The nanobody in this study covered a patch of β-strands and adjoining loops on a VOC family protein from Devosia, a surface that mixed aliphatic and aromatic side chains with polar and charged ones. All complex structures were predictions, and effects on binding were inferred from those models rather than measured.

Target: MKLNHANLAVVDVGATIAFFERFLGFTVLANRNDAFAVLDDGHGFVFNLMVPAKGEVVAYSRNFHLGFFVADEAAVRDKHAELTDAGVETGDVQFHKRGPTGSVGFYCMTPGGFLIEVAANL

Starting nanobody: QVQLVETGGGLVQAGGSLRLSCAASGNISSIDMMGWFRQAPGKQRELVAAINKDGRLAYADSVKGRFTISRDNTKGSVYLQMNSLKPEDTAVYYCAALEIIEVGKLQLYWGRGTQVTVSS

In silico complex, binder last:
Amino acid sequence: MKLNHANLAVVDVGATIAFFERFLGFTVLANRNDAFAVLDDGHGFVFNLMVPAKGEVVAYSRNFHLGFFVADEAAVRDKHAELTDAGVETGDVQFHKRGPTGSVGFYCMTPGGFLIEVAANL
Amino acid sequence: QVQLVETGGGLVQAGGSLRLSCAASGNISSIDMMGWFRQAPGKQRELVAAINKDGRLAYADSVKGRFTISRDNTKGSVYLQMNSLKPEDTAVYYCAALEIIEVGKLQLYWGRGTQVTVSS
Repeated sequence: MKLNHANLAVVDVGATIAFFERFLGFTVLANRNDAFAVLDDGHGFVFNLMVPAKGEVVAYSRNFHLGFFVADEAAVRDKHAELTDAGVETGDVQFHKRGPTGSVGFYCMTPGGFLIEVAANL
Repeated sequence: QVQLVETGGGLVQAGGSLRLSCAASGNISSIDMMGWFRQAPGKQRELVAAINKDGRLAYADSVKGRFTISRDNTKGSVYLQMNSLKPEDTAVYYCAALEIIEVGKLQLYWGRGTQVTVSS
């Protein structure tokens, strides 16, 4: 059994689609008027984005995030620079004593109202 | 409600070409996307190419420039032209159709798959 999809109600479906396409390599498989979209990461993970129900406020728990592991520290820093250069609100690249080799990464706010983490194991 | 049948798979030498066909039947007017996915043994199913109802195309990076998806709207058929094949393209290729039922609800339809084997 593998986790292979997620479905989120997000603040701005259209902007979130554009963010995931431009910076995270997702492909849009279907989009019904920016109200419900189906994205694929190219590796078997499906990510659905939808508008909230009428009257629903989109608010995620503190530090809720989606994580992306990249190959190494250079890849982390390259993505960080790409996002920062595009004006995206991005946390600092930080090192953590996680696992036997440690890790390096940063957090970034998405237009969907949730964080992503871009990290690499060292 | 939708049935998909793939044909055109087979064994081919590296550098060769194959053309996959997918015949769609049933209530196909509501389909938002048709496309091709593939799965090699021990690996996850992955997107290869897709065409949505607006005619937008999508390709996995690993196949860009080598594979071309096309659609015959009058027949409800979708094709995948695969050129410059590599051993890493070896997989079962599945035709897929996606229908958005409503916000937050979708239906996926899958064909039975067709084996593509690329020998070096």

Every substitution was made in the nanobody, numbered sequentially along its chain rather than by an antibody scheme. Each mutant was built from, and compared with, the best design so far, called the baseline.

L106I altered a CDR3 leucine that lay against F36 and V38 of the target. The mutant ranked better and became the baseline. Isoleucine kept both partners, while the nanobody framework gained contacts with target D40, G42 and H43. Branching nearer the backbone may have adjusted how the whole domain sat.

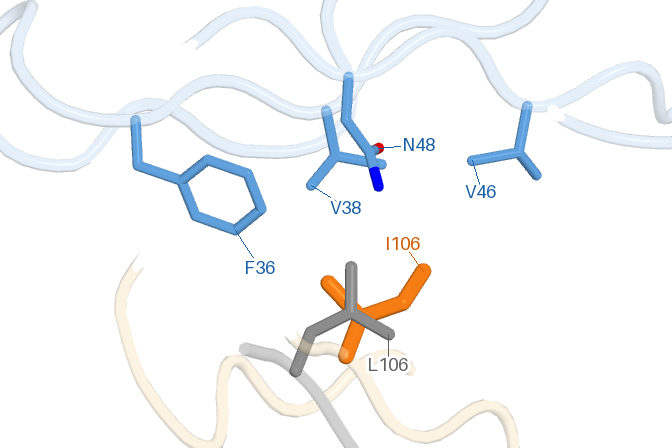
L106I beside target F36, V38, V46 and N48, with the old side chain gray, the new one orange and target residues blue. Dashes in these pictures mark polar contacts in a single prediction; the text counts only contacts that most of the models share.

K53P, L98R and V103I came together. In CDR2, K53 lay near the like-charged target R32; in CDR3, L98 touched target L29 and V38, and V103 touched F36 and M50. This mutant ranked far lower and could not be placed reliably on the target. Arginine in a hydrophobic contact was a plausible cause, though not an isolated one.

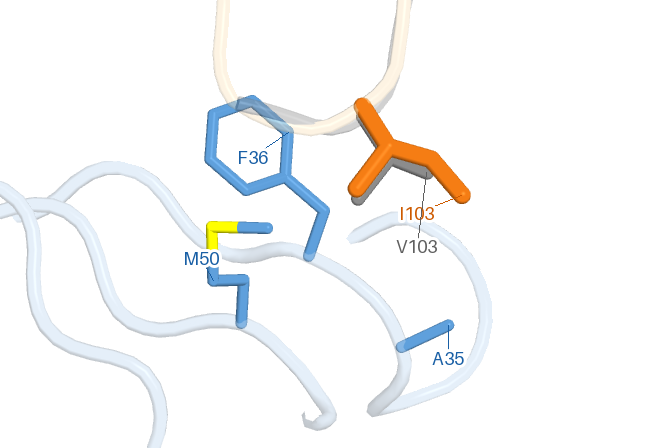
V103I near target A35, F36 and M50, with the mutant laid onto the baseline's pose.

L108Y enlarged a CDR3 residue that only grazed target V46. The result was expected to be a weaker binder. Tyrosine merely brushed target L29 and V38, and the framework contacts gained with L106I disappeared, suggesting that the ring shifted the nanobody without finding a snug site.

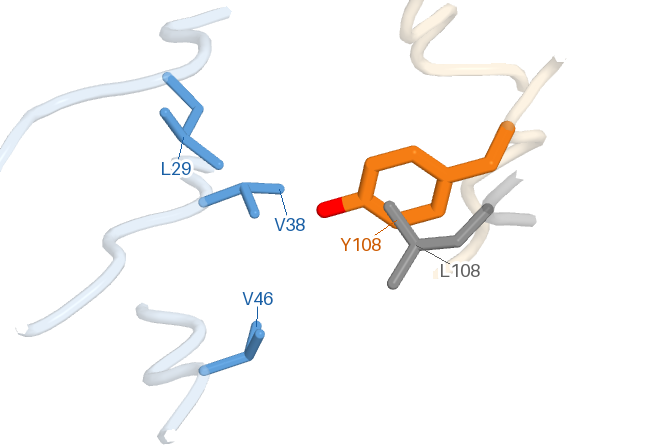
L108Y with target L29, V38 and V46.

G104P replaced a CDR3 glycine in faint contact with target N7, F36 and M50. It ranked higher and was carried forward. Proline rested against all three, although nanobody V103 lost M50. The compact ring probably filled space that glycine left empty, and may also have stiffened the loop.

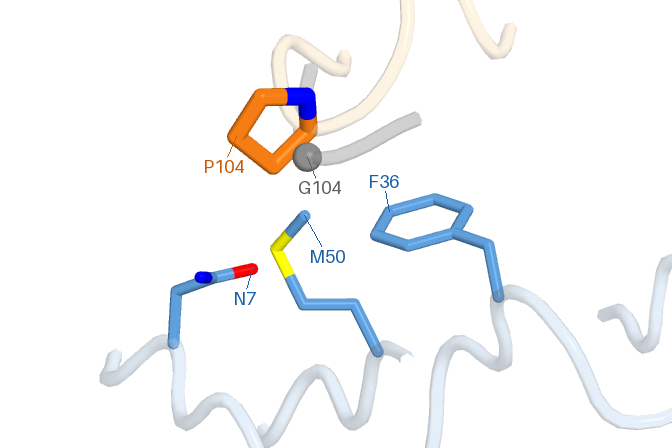
G104P with target N7, F36 and M50.

M33I, N52H and V103L changed one residue in each CDR. M33 had leaned on target L29, N52 had skimmed it, and V103 had touched target F36. The ranking hardly moved, and the baseline stayed. I33 added target V38, H52 reached A30 and L103 kept F36, but nanobody L98 lost both its partners. Gains and losses may have cancelled.

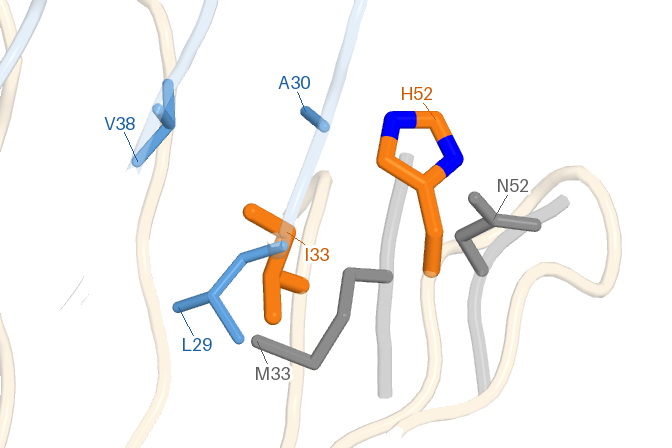
M33I and N52H with target L29, A30 and V38.

I106P put proline in place of the isoleucine lying on target F36 and V38. The mutant ranked much worse. Both contacts survived, but nanobody P104 lost target N7. Proline restricts the backbone and lacks an amide hydrogen, so it may have distorted the loop here.

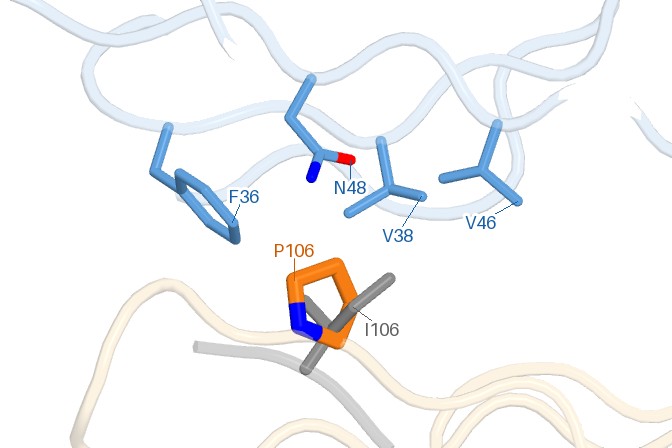
I106P with target F36, V38, V46 and N48.

V103I, now alone, lengthened a side chain that touched target F36. It ranked about level with the baseline and was not kept. Isoleucine made the same contact, so the extra carbon apparently added little. The earlier collapse therefore more likely involved K53P, L98R or the combination.

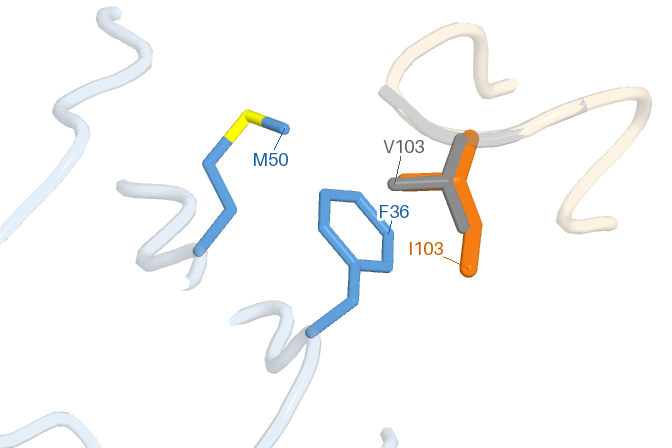
V103I with target F36 and M50.

P104M exchanged the proline nestled against target N7, F36 and M50 for a long, flexible side chain. A much weaker binder was predicted. Methionine retained only M50, and new contacts from nanobody I100 and V103 did not compensate. The site seemed to reward proline's shape and rigidity more than hydrophobic bulk.

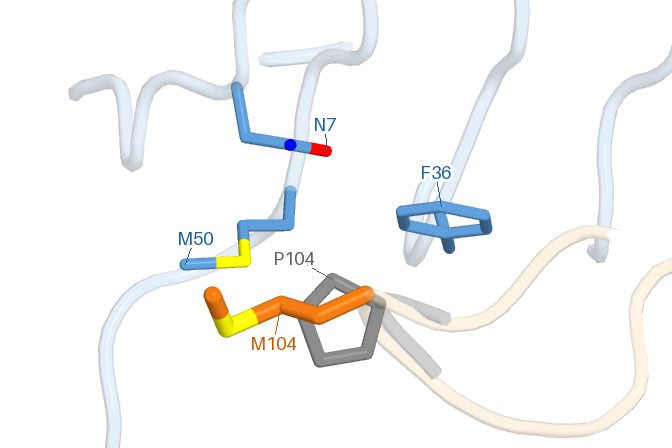
P104M with target N7, F36 and M50.

K53R modified the lysine close to target R32. The mutant ranked neither better nor worse, leaving the baseline in place. Arginine remained a positive charge beside another, so any repulsion presumably persisted.

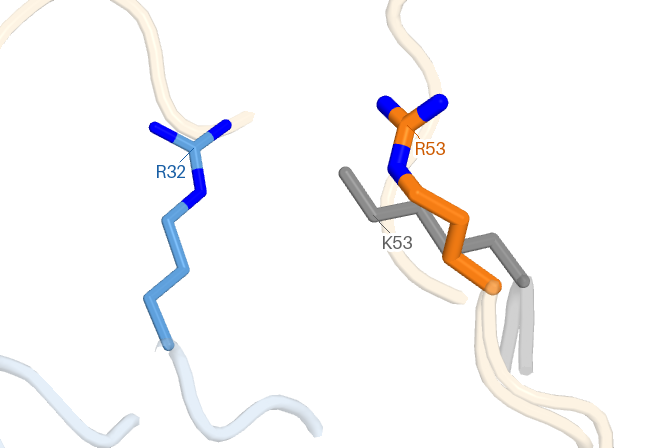
K53R with target R32.

I100D introduced an acid where a CDR3 isoleucine lay against target R32 and F36. The ranking fell steeply, and the complex had no dependable modelled arrangement. Although aspartate can pair with arginine, this position probably needed a nonpolar surface against the phenyl ring and the arginine's aliphatic stem.

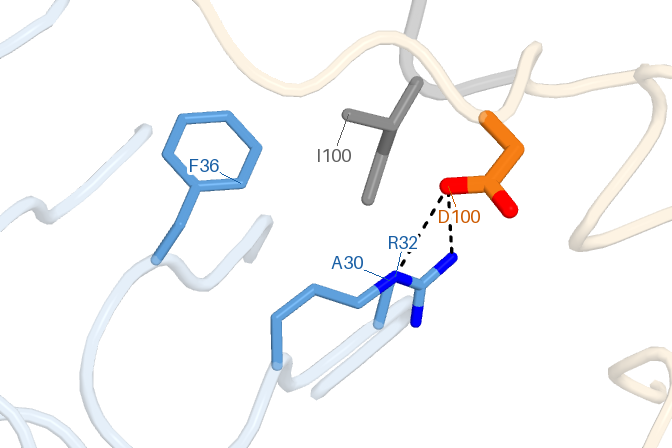
I100D with target A30, R32 and F36.

A58P replaced a CDR2 alanine that just reached target T27. This mutant ranked lower. Proline made fuller contact with T27, and nanobody N52 gained a hydrogen bond to the target V28 backbone, but framework L47 no longer packed against target G42. Backbone strain may have outweighed the local gains.

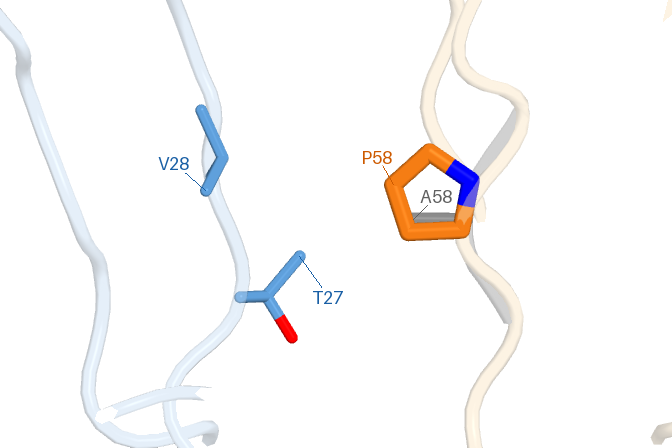
A58P with target T27 and V28.

I100Y placed an aromatic ring at the position touching target R32 and F36. It was expected to be a far weaker binder. Tyrosine kept both partners, yet nanobody L98 lost target L29 and P104 lost target F36. The larger side chain seemed to push neighbouring parts of CDR3 out of place.

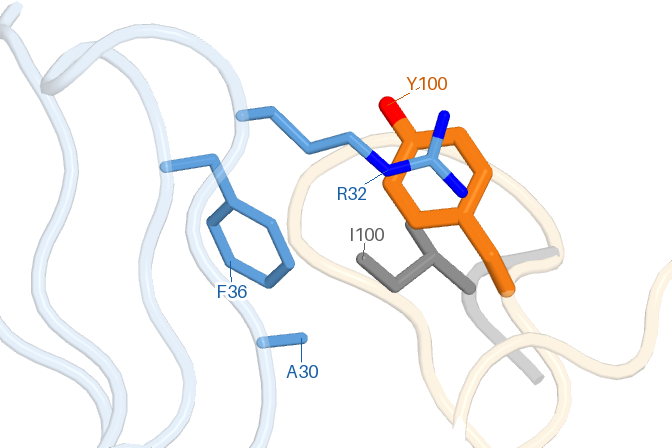
I100Y with target A30, R32 and F36.

V103N made the valine on target F36 polar. The mutant ranked worse, although asparagine still touched the ring. Since isoleucine had been tolerated, the likely cost was that of holding an amide, which prefers water, against a nonpolar surface.

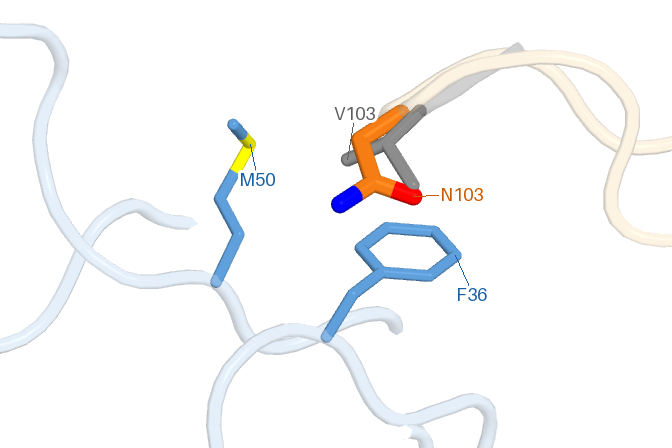
V103N with target F36 and M50.

N52F, R56H and I100V were combined. In CDR2, N52 had grazed target L29 and R56 had formed a salt bridge with target E21, while I100 had rested on target R32 and F36. Together they ranked far lower. F52 packed against L29 and V100 kept its partners, but the salt bridge vanished, as did framework contacts with target D40 and G42. The pose may have shifted, though no single substitution could be blamed.

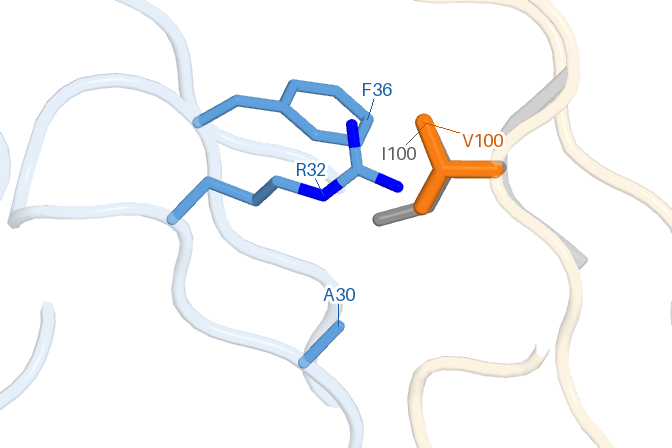
I100V with target A30, R32 and F36.

L98I moved the branch point of the leucine lying across target L29 and V38. The prediction was for a weaker binder. Isoleucine only brushed those residues, and nanobody I106 lost V38 as well. The swap that helped at position 106 hurt here, probably because leucine's more distant branch reached the surface better.

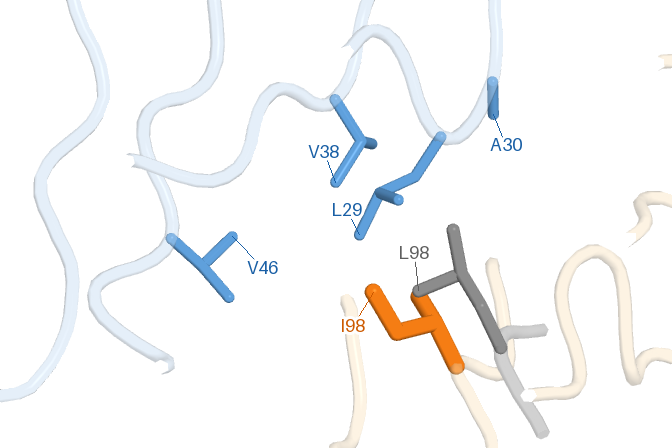
L98I with target L29, A30, V38 and V46.

A58G, L98F and I106Q changed the alanine near target T27, the leucine on target L29 and V38, and the isoleucine on target F36 and V38. The mutant ranked far worse, with no convincing bound structure. Disturbing two hydrophobic contacts at once was a likely reason, although the individual effects remained unknown.

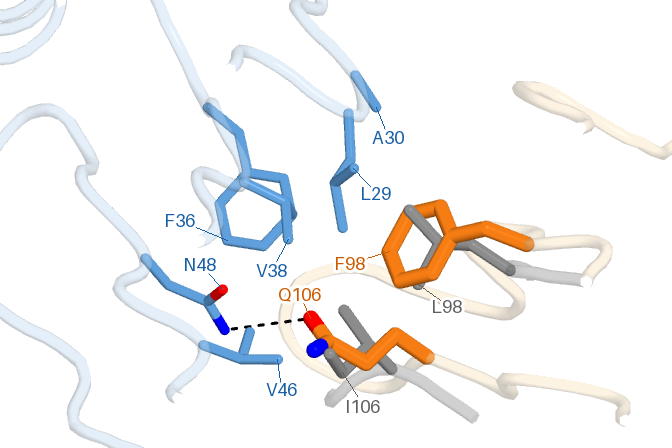
I106Q and L98F with target L29, A30, F36, V38, V46 and N48.

N52L, R56K and A58H all fell in CDR2, where N52 and A58 lightly touched target L29 and T27, respectively, and R56 paired with target E21. This mutant was expected to be a stronger binder and became the baseline. L52 settled on target V28 and L29, H58 lay against T27, and nanobody K53 no longer approached target R32. K56 made no lasting contact. Broader coverage of the strand may have outweighed the lost salt bridge, but the credit belonged to the set.

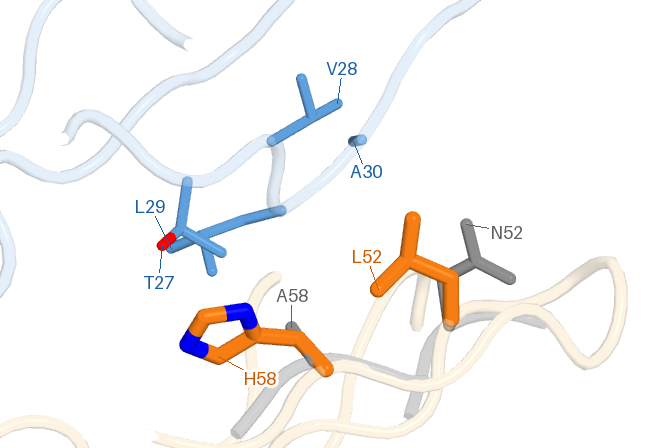
N52L and A58H with target T27, V28, L29 and A30.

D32E lengthened the CDR1 acid that formed a salt bridge with target R32. The ranking was essentially unchanged, and the substitution was not retained. Glutamate preserved the bridge and touched target A30, while nanobody L52 lost target V28 and I106 lost V38, apparently an even trade.

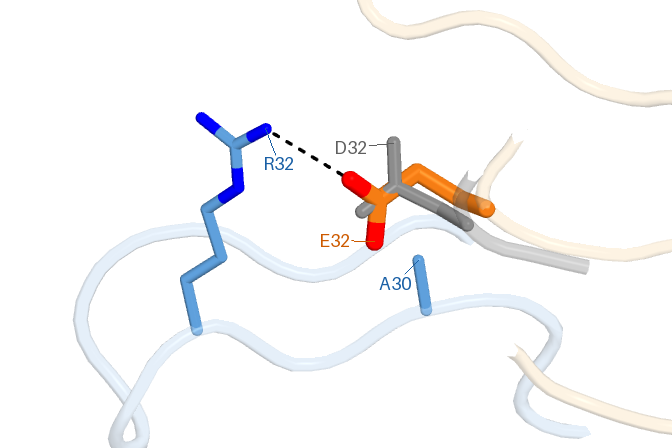
D32E with target A30 and R32.

The best design overall carried L106I, G104P, N52L, R56K and A58H. It ranked far higher than the starting nanobody, and its interface was predicted with confidence.

Final nanobody: QVQLVETGGGLVQAGGSLRLSCAASGNISSIDMMGWFRQAPGKQRELVAAILKDGKLHYADSVKGRFTISRDNTKGSVYLQMNSLKPEDTAVYYCAALEIIEVPKIQLYWGRGTQVTVSS

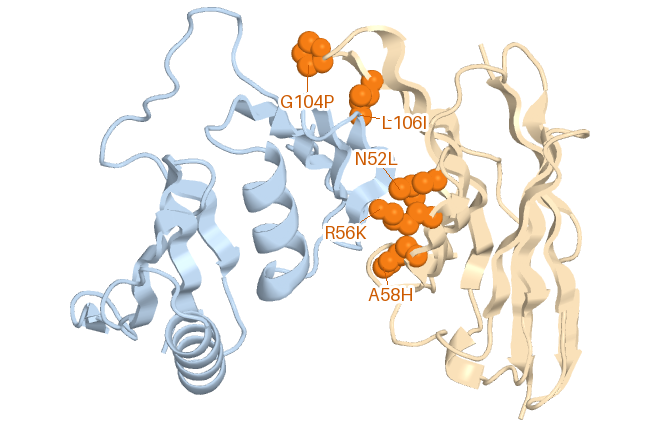
The final complex, with the target pale blue, the nanobody pale orange and side chains that differ from the start as orange spheres.

The predictions favored closely fitted, mostly aliphatic CDR3 side chains over the target's L29, F36 and V38. Leucine suited nanobody position 98, isoleucine positions 100 and 106, and either valine or isoleucine position 103. Proline at 104 fitted against target N7, F36 and M50. Around this core, the models favored L52 and H58 along target T27 to L29, tested only together with K56, and accepted either acid at nanobody position 32 opposite target R32. Framework F37, Q44, R45 and L47 completed the interface at target D40, G42 and H43.

The predictions argued against aspartate or tyrosine at nanobody position 100, asparagine at 103, methionine at 104, isoleucine at 98, tyrosine at 108, and proline at 58 or 106. Hydrophobicity alone was not enough: the favored side chains fitted their own sites while leaving the surrounding contacts largely intact.